# Reshaping an Antibody Fv Against a Burkholderiaceae Aspartate Carbamoyltransferase

The target is the catalytic chain of aspartate carbamoyltransferase from Burkholderiaceae, or possibly just one domain of it.

Target sequence: MASNMKLFRATQQTLLREAMSQLEMTREEFAARLSVSRRTLDKWLLPSESSDFRALPEMGRAYIQEILTWHSVDSSASNR

Starting antibody Fv, heavy chain (HC) and light chain (LC): VH: EVQLQQSGPGLVKPSQTLSLTCAISGDSITNFDYSWNWIRQSPSRGLEWLGRTEYDFFPNNDYAVSVKSRITINPDTSKNQFSLQLNSVTPEDTAVYYCARTDYDSDSDYYSEHLAVWGQGTMVTVSS VL: QAVVTQPASVSGSPGQSITISCTGTSSDVRYLDYVSWYQQHPGKAPKLIIYEVSKRPSGISYRFSGSKSGNTASLTISGLQAEDEANYYCSSGRFKLSFGGGTKVTVL

Here is the predicted structure of the unmutated complex.
């Protein structure tokens, strides 16, 4: 299954916002999908210069990219 | 009705470690909606937020800059409690210590910390 | 980390309205978008009465209201009652909290 190559080079904030948009999820729904608190998601969305900024771990980025990959495959199948 | 019950010694010698525990009833430390905080209050410093822990796939602890080199907050999911350890205490660490849980407004577009449920407080004196 | 200041004391007569200020000392006023207010009676833990500037938790009297203008957040207590005599603390910051020095409210 190929990853979404356009998002591979995105900032973490762009990746997160795009993921929520593609999955049609609120922040609350997306945080639950990732098994993280709303606090963690909100800190990931902050500008990187914020004192509350939290870097998205590599495993978290990979997980989100995998979710988006399977969503793309599933959406194509559902459009039958 | 969530309740927070604190325990721990009220007297600690200088240079030692202050250790307190907060037991949770009526809620679970594994609830993603909440964070679990320690605060202290003294006449000289007033109310000071010390730090927090939370249940999360990517655990986050936040600590106040003033204590971050000396503080550890640990959850214990099996006992449904969380602890405070403050190393290398001095008489300036004498205070009433509180544990507290946030409240969550699920309708808010933005999250912020606000401390809705408090423990009873533990007076800790640091003295020789 | 935002630092806020409060007056040391405020007094009023029963039935009056009083206002307690919480003034930021930082140039970034956005830290005041998350102001909370706590009431503390002697010997008791603080109690949350206002969060996110103006929201009241369930069970908090309508007599308590909060607002913000510029670099100052305010707590207003209307219909002042004897039980309102307590210390009041504001807090600022979204994730790392900073408390004001507290304001003693005296009911005359």
């Amino acid at each position: 299954m190929a990853s979404n190559m356009k998002l591979f080079r995105a900032t973490q904030q762009t990746l997160l916002r795009e993921a929520m948009s593609q999955l049609e999820m609120t922040r609350e729904e997306f945080a639950a999908r990732l098994s993280v608190s709303r606090r963690t998601l909100d800190k990931w969305l902050l500008p990187s210069e914020s004192s509350d900024f939290r870097a998205l771990p590599e495993m978290g980025r990979a997980y989100i990219q995998e979710i988006l990959t399977w969503h793309s495959v599933d959406s194509s199948a559902s459009n039958r | 009705e969530v309740q927070l019950q604190q325990s721990g010694p009220g007297l600690v010698k200088p240079s030692q470690t202050l250790s307190l525990t907060c037991a949770i009833s009526g809620d679970s430390i594994t609830n993603f909606d909440y964070s679990w905080n320690w605060i202290r209050q003294s006449p000289s410093r007033g109310l000071e937020w010390l730090g927090r822990t939370e249940y999360d796939f990517f655990p986050n602890n936040d600590y106040a800059v003033s204590v971050k080199s000396r503080i550890t907050i640990n959850p214990d999911t099996s006992k449904n409690q969380f602890s405070l350890q403050l190393n290398s205490v001095t008489p300036e660490d004498t205070a009433v210590y509180y544990c507290a849980r946030t409240d969550y407004d699920s309708d808010s577009d933005y999250y912020s910390e606000h401390l809705a449920v408090w423990g009873q407080g533990t007076m800790v004196t640091v003295s020789s | 980390q935002a630092v806020v200041t409060q007056p040391a004391s405020v007094s009023g007569s029963p039935g009056q309205s009083i206002t307690i200020s919480c003034t930021g000392t930082s140039s970034d006023v956005r830290y005041l978008d998350y102001v909370s207010w706590y009431q503390q009676h002697p010997g008791k833990a603080p109690k949350l009465i206002i969060y996110e500037v103006s929201k009241r938790p369930s069970g908090i009297s309508y007599r308590f209201s909060g607002s913000k203008s510029g670099n100052t957040a305010s707590l207003t207590i209307s219909g002042l009652q004897a039980e309102d005599e307590a210390n009041y603390y504001c807090s600022s910051g979204r994730f790392k909290l900073s408390f004001g020095g507290g304001t003693k409210v005296t009911v005359l």

Both the structures and the effects described here were computed from models and interface scores, not measured in an experiment. Numbering runs sequentially along each chain; binder residues carry an HC or LC label, and unlabelled residues belong to the target.

## 1. HC Tyr110→Phe

What happens when a tyrosine in CDR-H3 loses its hydroxyl group but keeps its aromatic ring?

Result: The substitution is predicted to be harmless, with no real change, and the starting design remains the running best. HC Tyr110 lies against Arg27, while HC Phe110 holds no steady contact with the target. HC Tyr104 also lets go of Arg38. Since losing these contacts costs so little in the prediction, they probably contribute little to the interface.

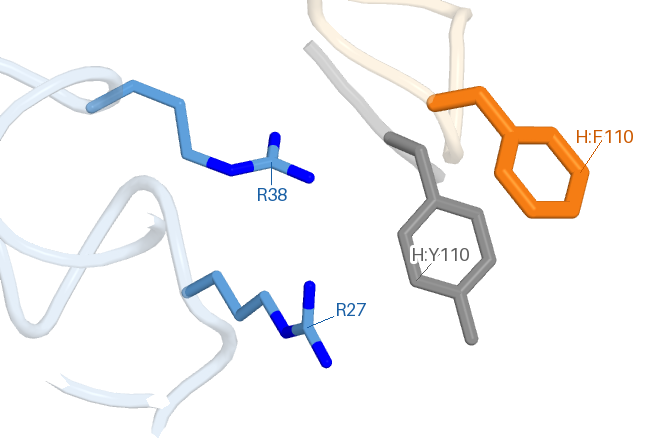
HC Tyr110→Phe, with the old side chain in gray, the new one in orange, and target residues Arg27 and Arg38 in blue. Only one of the repeated predictions is pictured each time, with dashes for its possible hydrogen bonds; a bond that most other predictions lack is treated as absent in the text.

## 2. HC Tyr111→Ser

Next door in CDR-H3, can a large aromatic residue give way to a small polar one?

Result: The predicted effect is positive, and Ser111 is carried forward. HC Tyr111 packs against Arg38 and Arg39, hydrogen-bonds to Arg39, and makes a backbone hydrogen bond to Asp42. HC Ser111 has no steady contact of its own. Its neighbors pick up new ones: HC Tyr104 now packs on Arg39 and hydrogen-bonds to Asp42, and HC Glu54 forms a salt bridge with Lys43. The backbone hydrogen bond from HC Asp109 to Arg38 is lost. One inference is that the smaller side chain leaves room for HC Tyr104 to settle against the target.

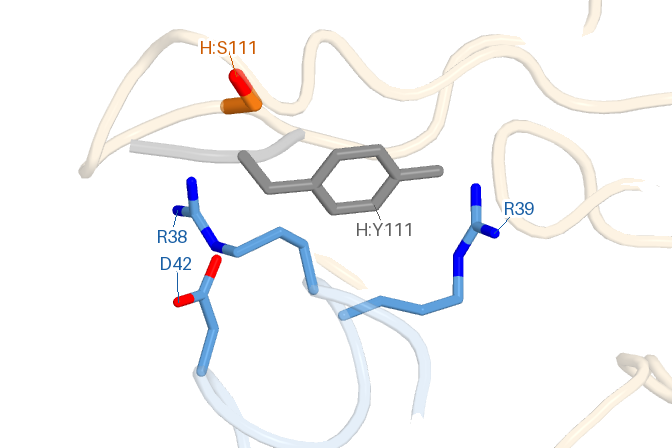
HC Tyr111→Ser, shown with target residues Arg38, Arg39 and Asp42.

## 3. HC Asn60→Phe

In CDR-H2, how does a bulky aromatic ring compare with a small polar amide?

Result: The modelled interaction is essentially unchanged, and the running best keeps Asn60. HC Asn60 packs on Arg54 and hydrogen-bonds to it; HC Phe60 keeps only the packing. Nearby, HC Glu54 loses its salt bridge with Arg39, and HC Asp62 loses those with Lys43 and Arg54. Packing by the ring may make up for some of this, but the listed contacts alone would suggest a poorer result.

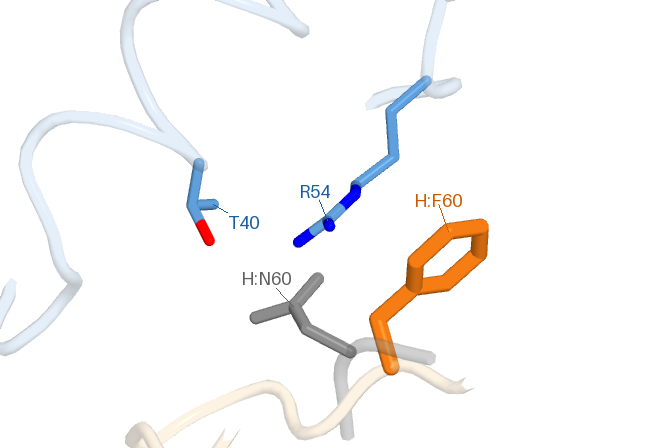
HC Asn60→Phe, shown with target residues Thr40 and Arg54.

## 4. HC Tyr55→Leu

Also in CDR-H2, what if a tyrosine becomes a smaller, purely greasy leucine?

Result: The modelled interaction gets stronger, and Leu55 joins Ser111 in the running best. HC Tyr55 only grazes Ser37, and HC Leu55 has no steady contact at all. Elsewhere, HC Phe58 gains a backbone hydrogen bond to Arg54, while the salt bridges from HC Glu54 to Arg39 and from HC Asp62 to Arg54 disappear. With gains and losses this mixed, the contacts don't explain the improvement.

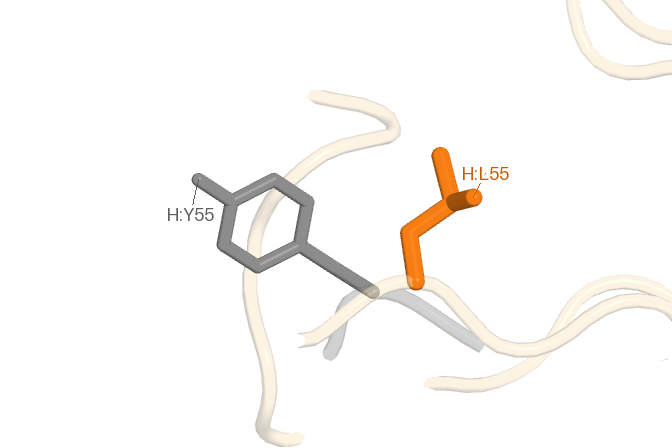
HC Tyr55→Leu, with no target residue close enough to be drawn.

## 5. HC Asn60→Gln

Back at position 60, does the same amide group work on a slightly longer side chain?

Result: The predicted effect is negative, so Asn60 stays. Both HC Asn60 and HC Gln60 pack on Arg54. The change brings a salt bridge between HC Asp62 and Arg54 but loses the backbone hydrogen bond from HC Phe58 to that same arginine. Glutamine is also more flexible than asparagine, and holding it in place may carry a cost.

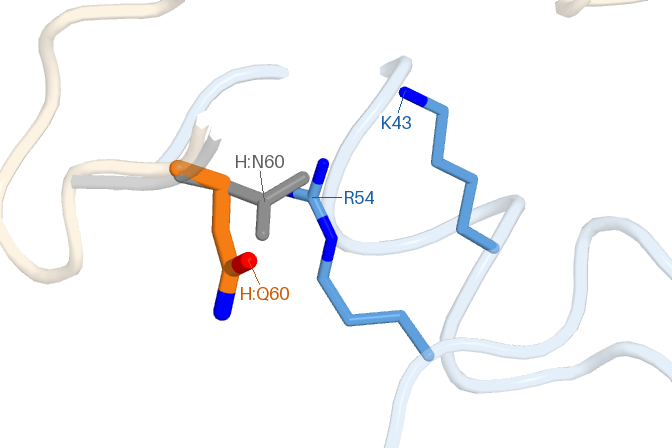
HC Asn60→Gln, shown with target residues Lys43 and Arg54.

## 6. HC Tyr34→Met

In CDR-H1, can a flexible, unbranched side chain stand in for an aromatic one?

Result: This substitution is predicted to be harmful, and Tyr34 is retained. The residue's direct contact, a backbone hydrogen bond to Arg39, is the same before and after. The losses fall on its neighbors: HC Phe32 no longer packs on Ser37, HC Ser35 on Arg39, or HC Tyr104 on Asp42. The rigid tyrosine ring may help to support the surrounding loops, a job that flexible methionine would do less well.

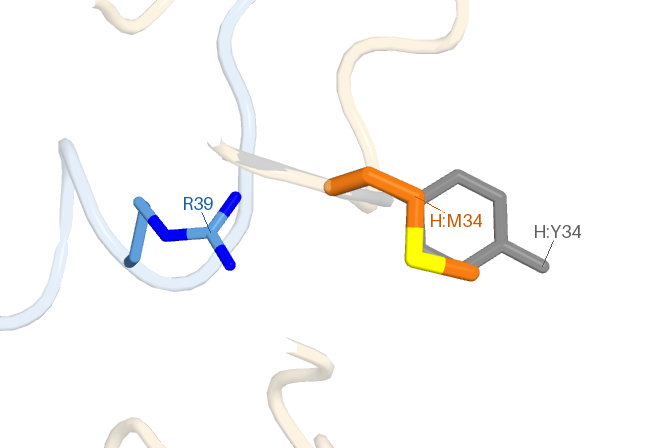
HC Tyr34→Met, shown with target residue Arg39.

## 7. HC Glu113→Asp

Near the end of CDR-H3, does it matter if an acidic side chain is one carbon shorter?

Result: The predicted effect is neutral, and the running best keeps Glu113. Either acid packs on Arg39 and forms a salt bridge with it, as their shared negative charge would suggest. With HC Asp113, HC Glu54 also pairs with Arg39, but HC Phe32 and HC Tyr34 lose their backbone hydrogen bonds to that residue, and HC Ser35 stops packing on it.

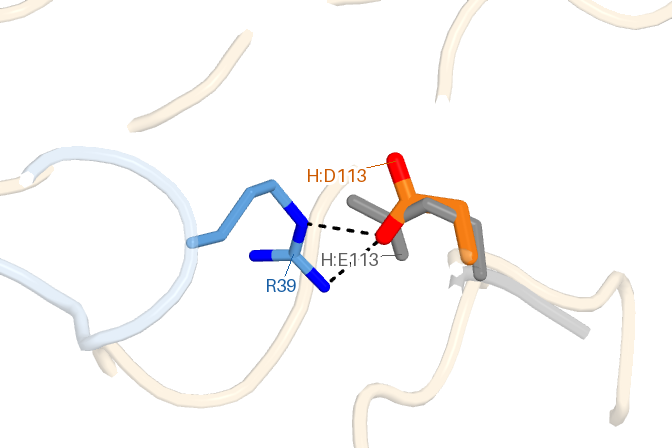
HC Glu113→Asp, shown with target residue Arg39.

## 8. HC Asp56→His

In the middle of CDR-H2, can a compact acid be exchanged for a larger ring that is usually neutral or positive?

Result: The modelled interaction gets much weaker, and Asp56 stays. HC Asp56 packs on Val36, and its side chain hydrogen-bonds to Ser37, to the backbone of Ser37, and to Thr40. The model can't place the histidine variant reliably, so its contacts can't be read. A likely reason for the drop is that histidine brings neither the small size nor the negative charge that suit this spot.

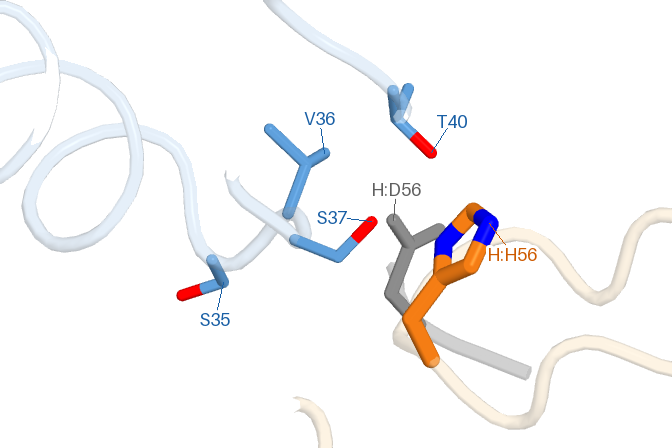
HC Asp56→His, shown with target residues Ser35, Val36, Ser37 and Thr40.

## 9. HC Asn60→Asp

With Arg54 close by, what does a negative charge at position 60 do?

Result: The prediction is unfavorable, and Asn60 remains. HC Asn60 packs on Arg54; HC Asp60 does the same and adds a salt bridge. That looks like a gain on paper, yet the design scores worse. One possibility is that the new charge is repelled by HC Asp62, another acid just two positions along the chain.

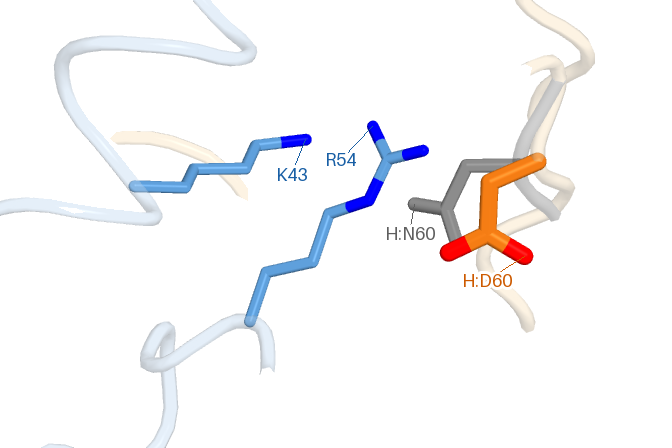
HC Asn60→Asp, shown with target residues Lys43 and Arg54.

## 10. LC Arg94→Pro

Turning to the light chain, can a long, positively charged residue in CDR-L3 be replaced by a short, rigid, uncharged one?

Result: This is predicted to be very harmful, and Arg94 stays. LC Arg94 forms a salt bridge with Asp42, whereas LC Pro94 merely comes near Asp52. HC Glu54, HC Tyr104 and HC Ser111 gain polar contacts with Arg39, Glu28 and Asp42 respectively, but HC Phe32 no longer packs on Val36 and Ser37, nor HC Ser35 on Arg39. The missing positive charge opposite Asp42 is the most direct explanation.

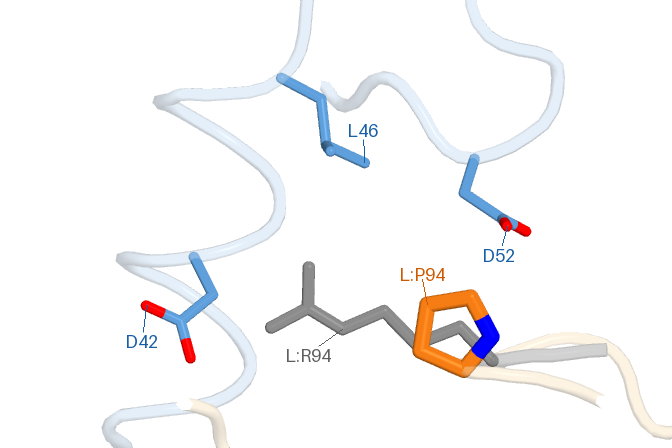
LC Arg94→Pro, shown with target residues Asp42, Leu46 and Asp52.

## 11. HC Asn60→His, HC His114→Ala and LC Leu32→Met

What do three substitutions do together, one each in CDR-H2, CDR-H3 and CDR-L1?

Result: The combined effect is predicted to be negative, and none of the three is carried forward. HC His60 packs on Arg54 just as asparagine does, and the other two positions have no steady target contact before or after. Elsewhere the picture is mixed: the salt bridge from HC Asp62 to Arg54 appears, while the backbone hydrogen bond from HC Phe58 to Arg54 goes. The round can't show which substitution is responsible.

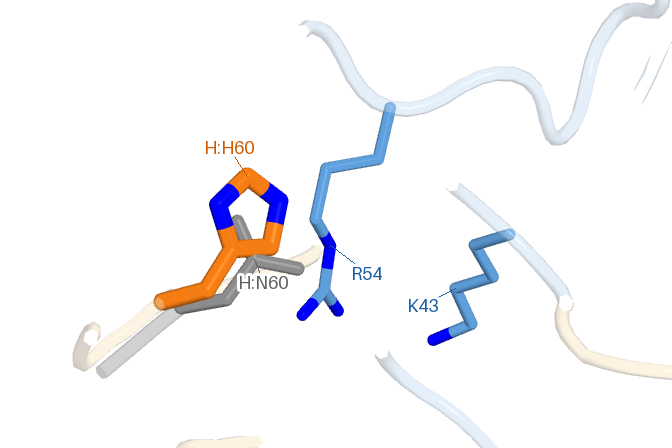
The HC Asn60→His part of the trio, shown with target residues Lys43 and Arg54.

## 12. HC Asp56→Tyr

Position 56 again: how does a large aromatic residue with a hydroxyl group fare there?

Result: The modelled interaction weakens sharply, and Asp56 is kept. As with histidine, the model offers no trustworthy placement, so the new contacts are unknown. What is given up is clear: packing on Val36 and the side-chain hydrogen bonds around Ser37 and Thr40. Tyrosine is much larger than aspartate and lacks its charge, which probably makes it a poor substitute.

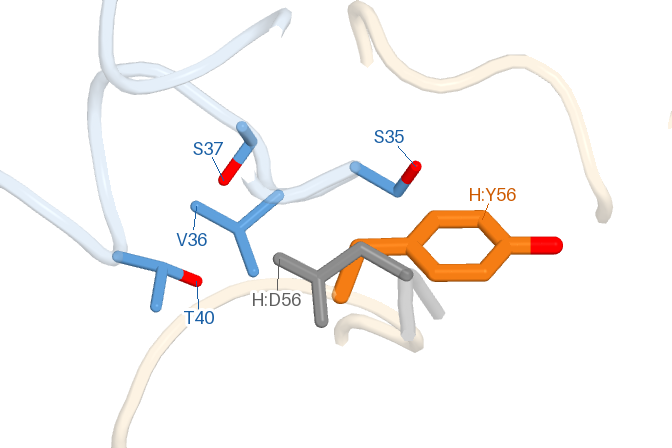
HC Asp56→Tyr, with the variant laid onto the earlier design's pose beside target residues Ser35, Val36, Ser37 and Thr40.

## 13. HC Phe58→Leu

Can a smaller greasy side chain replace an aromatic one in CDR-H2?

Result: The predicted effect is strongly negative, and Phe58 stays. HC Phe58 packs on Val36, Trp44, Pro57 and Gly60, and its backbone hydrogen-bonds to Arg54. HC Leu58 keeps only the contact with Pro57. Leucine is still hydrophobic, but it is smaller and has no flat ring, so it probably covers this greasy patch less fully.

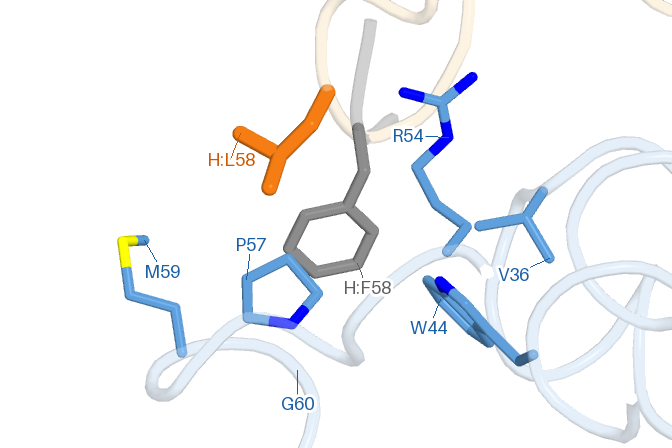
HC Phe58→Leu, shown with target residues Val36, Trp44, Arg54, Pro57, Met59 and Gly60.

## 14. HC Asn60→His, HC Thr102→Ser and HC Glu113→Asp

What happens when a CDR-H2 substitution is combined with two conservative ones in CDR-H3?

Result: The trio is predicted to be helpful, and all three substitutions are carried forward. Direct contacts hardly change: HC His60 packs on Arg54, HC Ser102 stays at the edge of Arg39, and HC Asp113 keeps its salt bridge with Arg39. HC Glu54 gains a salt bridge with Arg39, though HC Phe32 and HC Tyr34 lose backbone hydrogen bonds to it. Asp113 made no difference alone, and His60 was part of a losing trio, so the gain can't be credited to any one substitution.

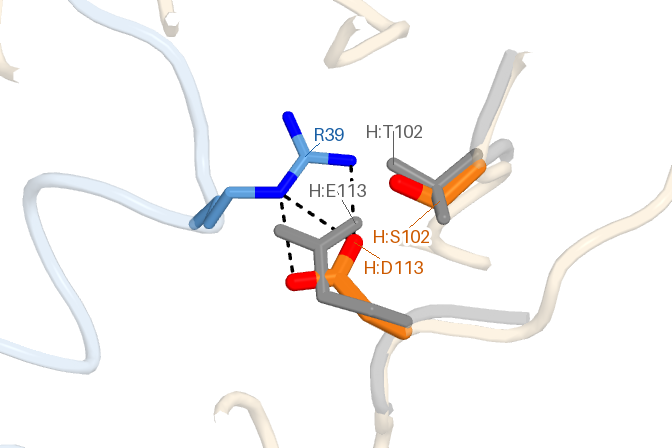
HC Glu113→Asp and HC Thr102→Ser, shown with target residue Arg39.

## 15. HC Phe57→Trp

Does a larger aromatic ring do better at position 57 in CDR-H2?

Result: The modelled interaction gets weaker, and Phe57 remains. Both residues pack on Ser35 and share a backbone-to-backbone hydrogen bond with it, so the contacts don't explain the loss. Tryptophan's extra bulk may simply fit less comfortably.

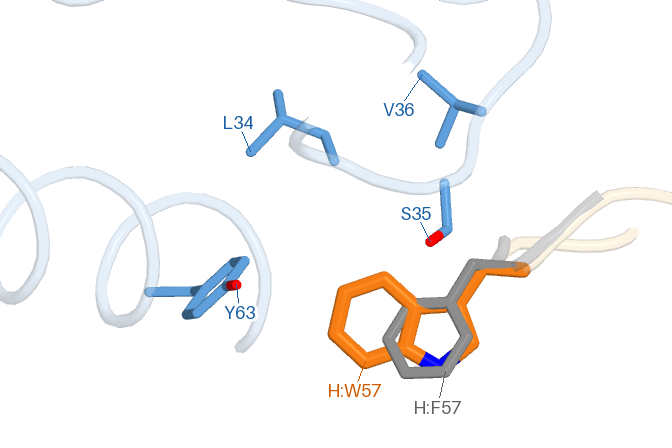
HC Phe57→Trp, shown with target residues Leu34, Ser35, Val36 and Tyr63.

## 16. HC Asp56→Asn

If aspartate keeps nearly its full size and shape but loses its charge, is that enough?

Result: The substitution is predicted to be harmful, though less so than histidine or tyrosine, and Asp56 stays. HC Asn56 still packs on Val36 and hydrogen-bonds to Thr40, but it loses the hydrogen bond to the backbone of Ser37. The salt bridge from HC Glu54 to Arg39 also goes. This suggests that both the compact shape and the negative charge matter here.

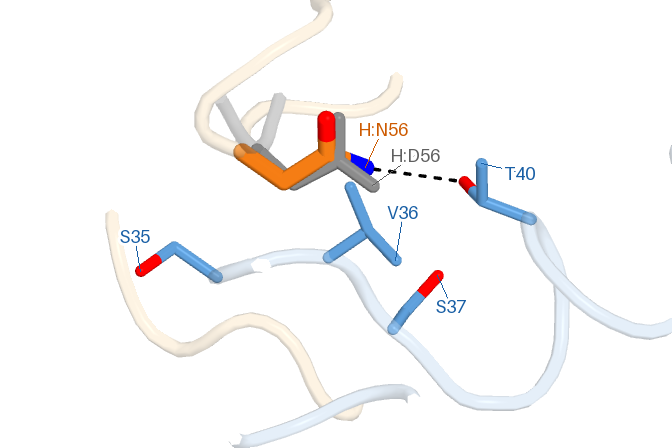
HC Asp56→Asn, shown with target residues Ser35, Val36, Ser37 and Thr40.

## 17. HC Ser102→Thr, HC Tyr104→Thr and HC Asp109→Gly

What if three CDR-H3 positions change at once, one of them returning to its starting residue?

Result: The combined effect is predicted to be negative, and the running best is unchanged. HC Tyr104 packs on Arg38, Arg39 and Asp42 and hydrogen-bonds to Asp42; HC Thr104 has just a hydrogen bond to Arg39. HC Asp109 gives up its salt bridge with Arg27, leaving HC Gly109 with backbone hydrogen bonds to Arg27 and Arg38. Losing an aromatic ring and a negative charge beside arginines is a plausible cause, but the round doesn't separate the two.

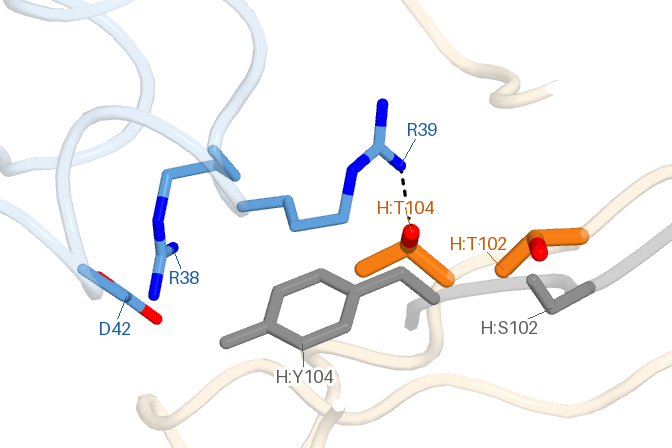
HC Tyr104→Thr and HC Ser102→Thr, shown with target residues Arg38, Arg39 and Asp42.

## 18. LC Tyr31→Glu

In CDR-L1, what does swapping an aromatic residue for an acidic one do?

Result: The substitution is predicted to be harmless, and Tyr31 is kept. Neither residue has a steady contact with the target, which fits the lack of change.

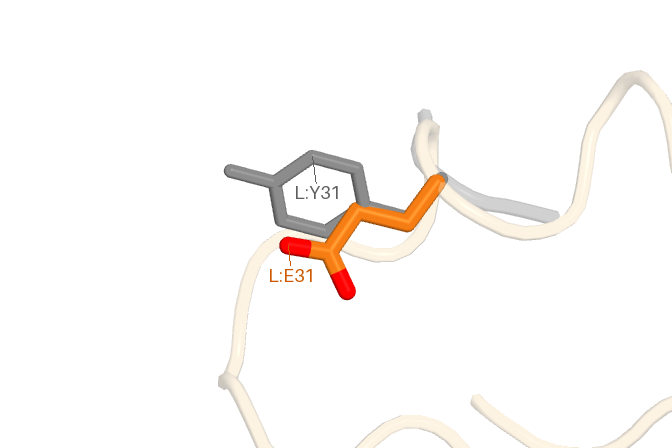
LC Tyr31→Glu, with no target residue close enough to be drawn.

## The final design

The overall best is the design from round 14. It carries HC Leu55, His60, Ser102, Asp113 and Ser111, and is predicted to bind far better than the start, with moderate confidence in the modelled interface.

Final design, heavy and light chains: VH: EVQLQQSGPGLVKPSQTLSLTCAISGDSITNFDYSWNWIRQSPSRGLEWLGRTELDFFPHNDYAVSVKSRITINPDTSKNQFSLQLNSVTPEDTAVYYCARSDYDSDSDYSSDHLAVWGQGTMVTVSS VL: QAVVTQPASVSGSPGQSITISCTGTSSDVRYLDYVSWYQQHPGKAPKLIIYEVSKRPSGISYRFSGSKSGNTASLTISGLQAEDEANYYCSSGRFKLSFGGGTKVTVL

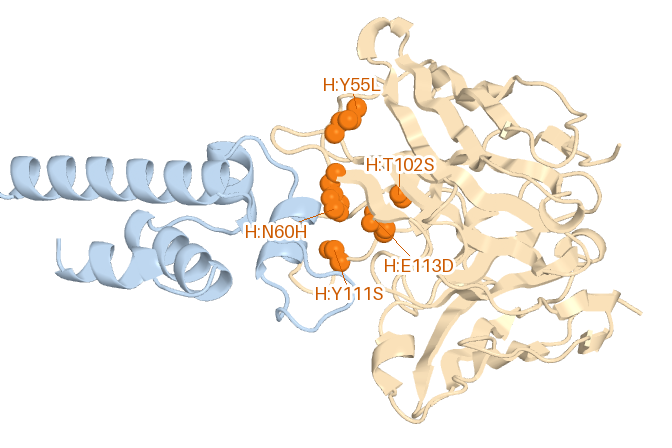
The whole final complex, with the target in pale blue, the binder in pale orange, and the side chains that differ from the start as orange spheres.

## What this target wants from a binder

This surface is rich in positive charge, from Arg27, Arg38, Arg39, Lys43 and Arg54, with a greasy patch around Val36, Trp44 and Pro57. The predictions favor a binder that serves both.

HC Phe58 covers the greasy patch and should stay large and aromatic; leucine is too little. HC Phe57 is preferred over tryptophan, and HC Tyr34 over methionine. HC position 56 wants a compact, negatively charged side chain: asparagine is worse, and histidine and tyrosine far worse.

Acids suit the arginines and lysine. At HC position 113, either glutamate or aspartate serves. HC Glu54, Asp62 and Asp109 form salt bridges too, but the first two were never varied, and Asp109 changed only alongside others. More negative charge isn't always better, as aspartate at HC position 60 shows. That position tolerates phenylalanine and disfavors glutamine, while histidine remains unresolved because it was tried only in combinations.

On the light chain, Arg94 answers the acidic Asp42, and proline there is a change to avoid. Finally, more contact isn't always the goal: serine at HC position 111 and leucine at 55 are both favored over tyrosine, despite touching the target less.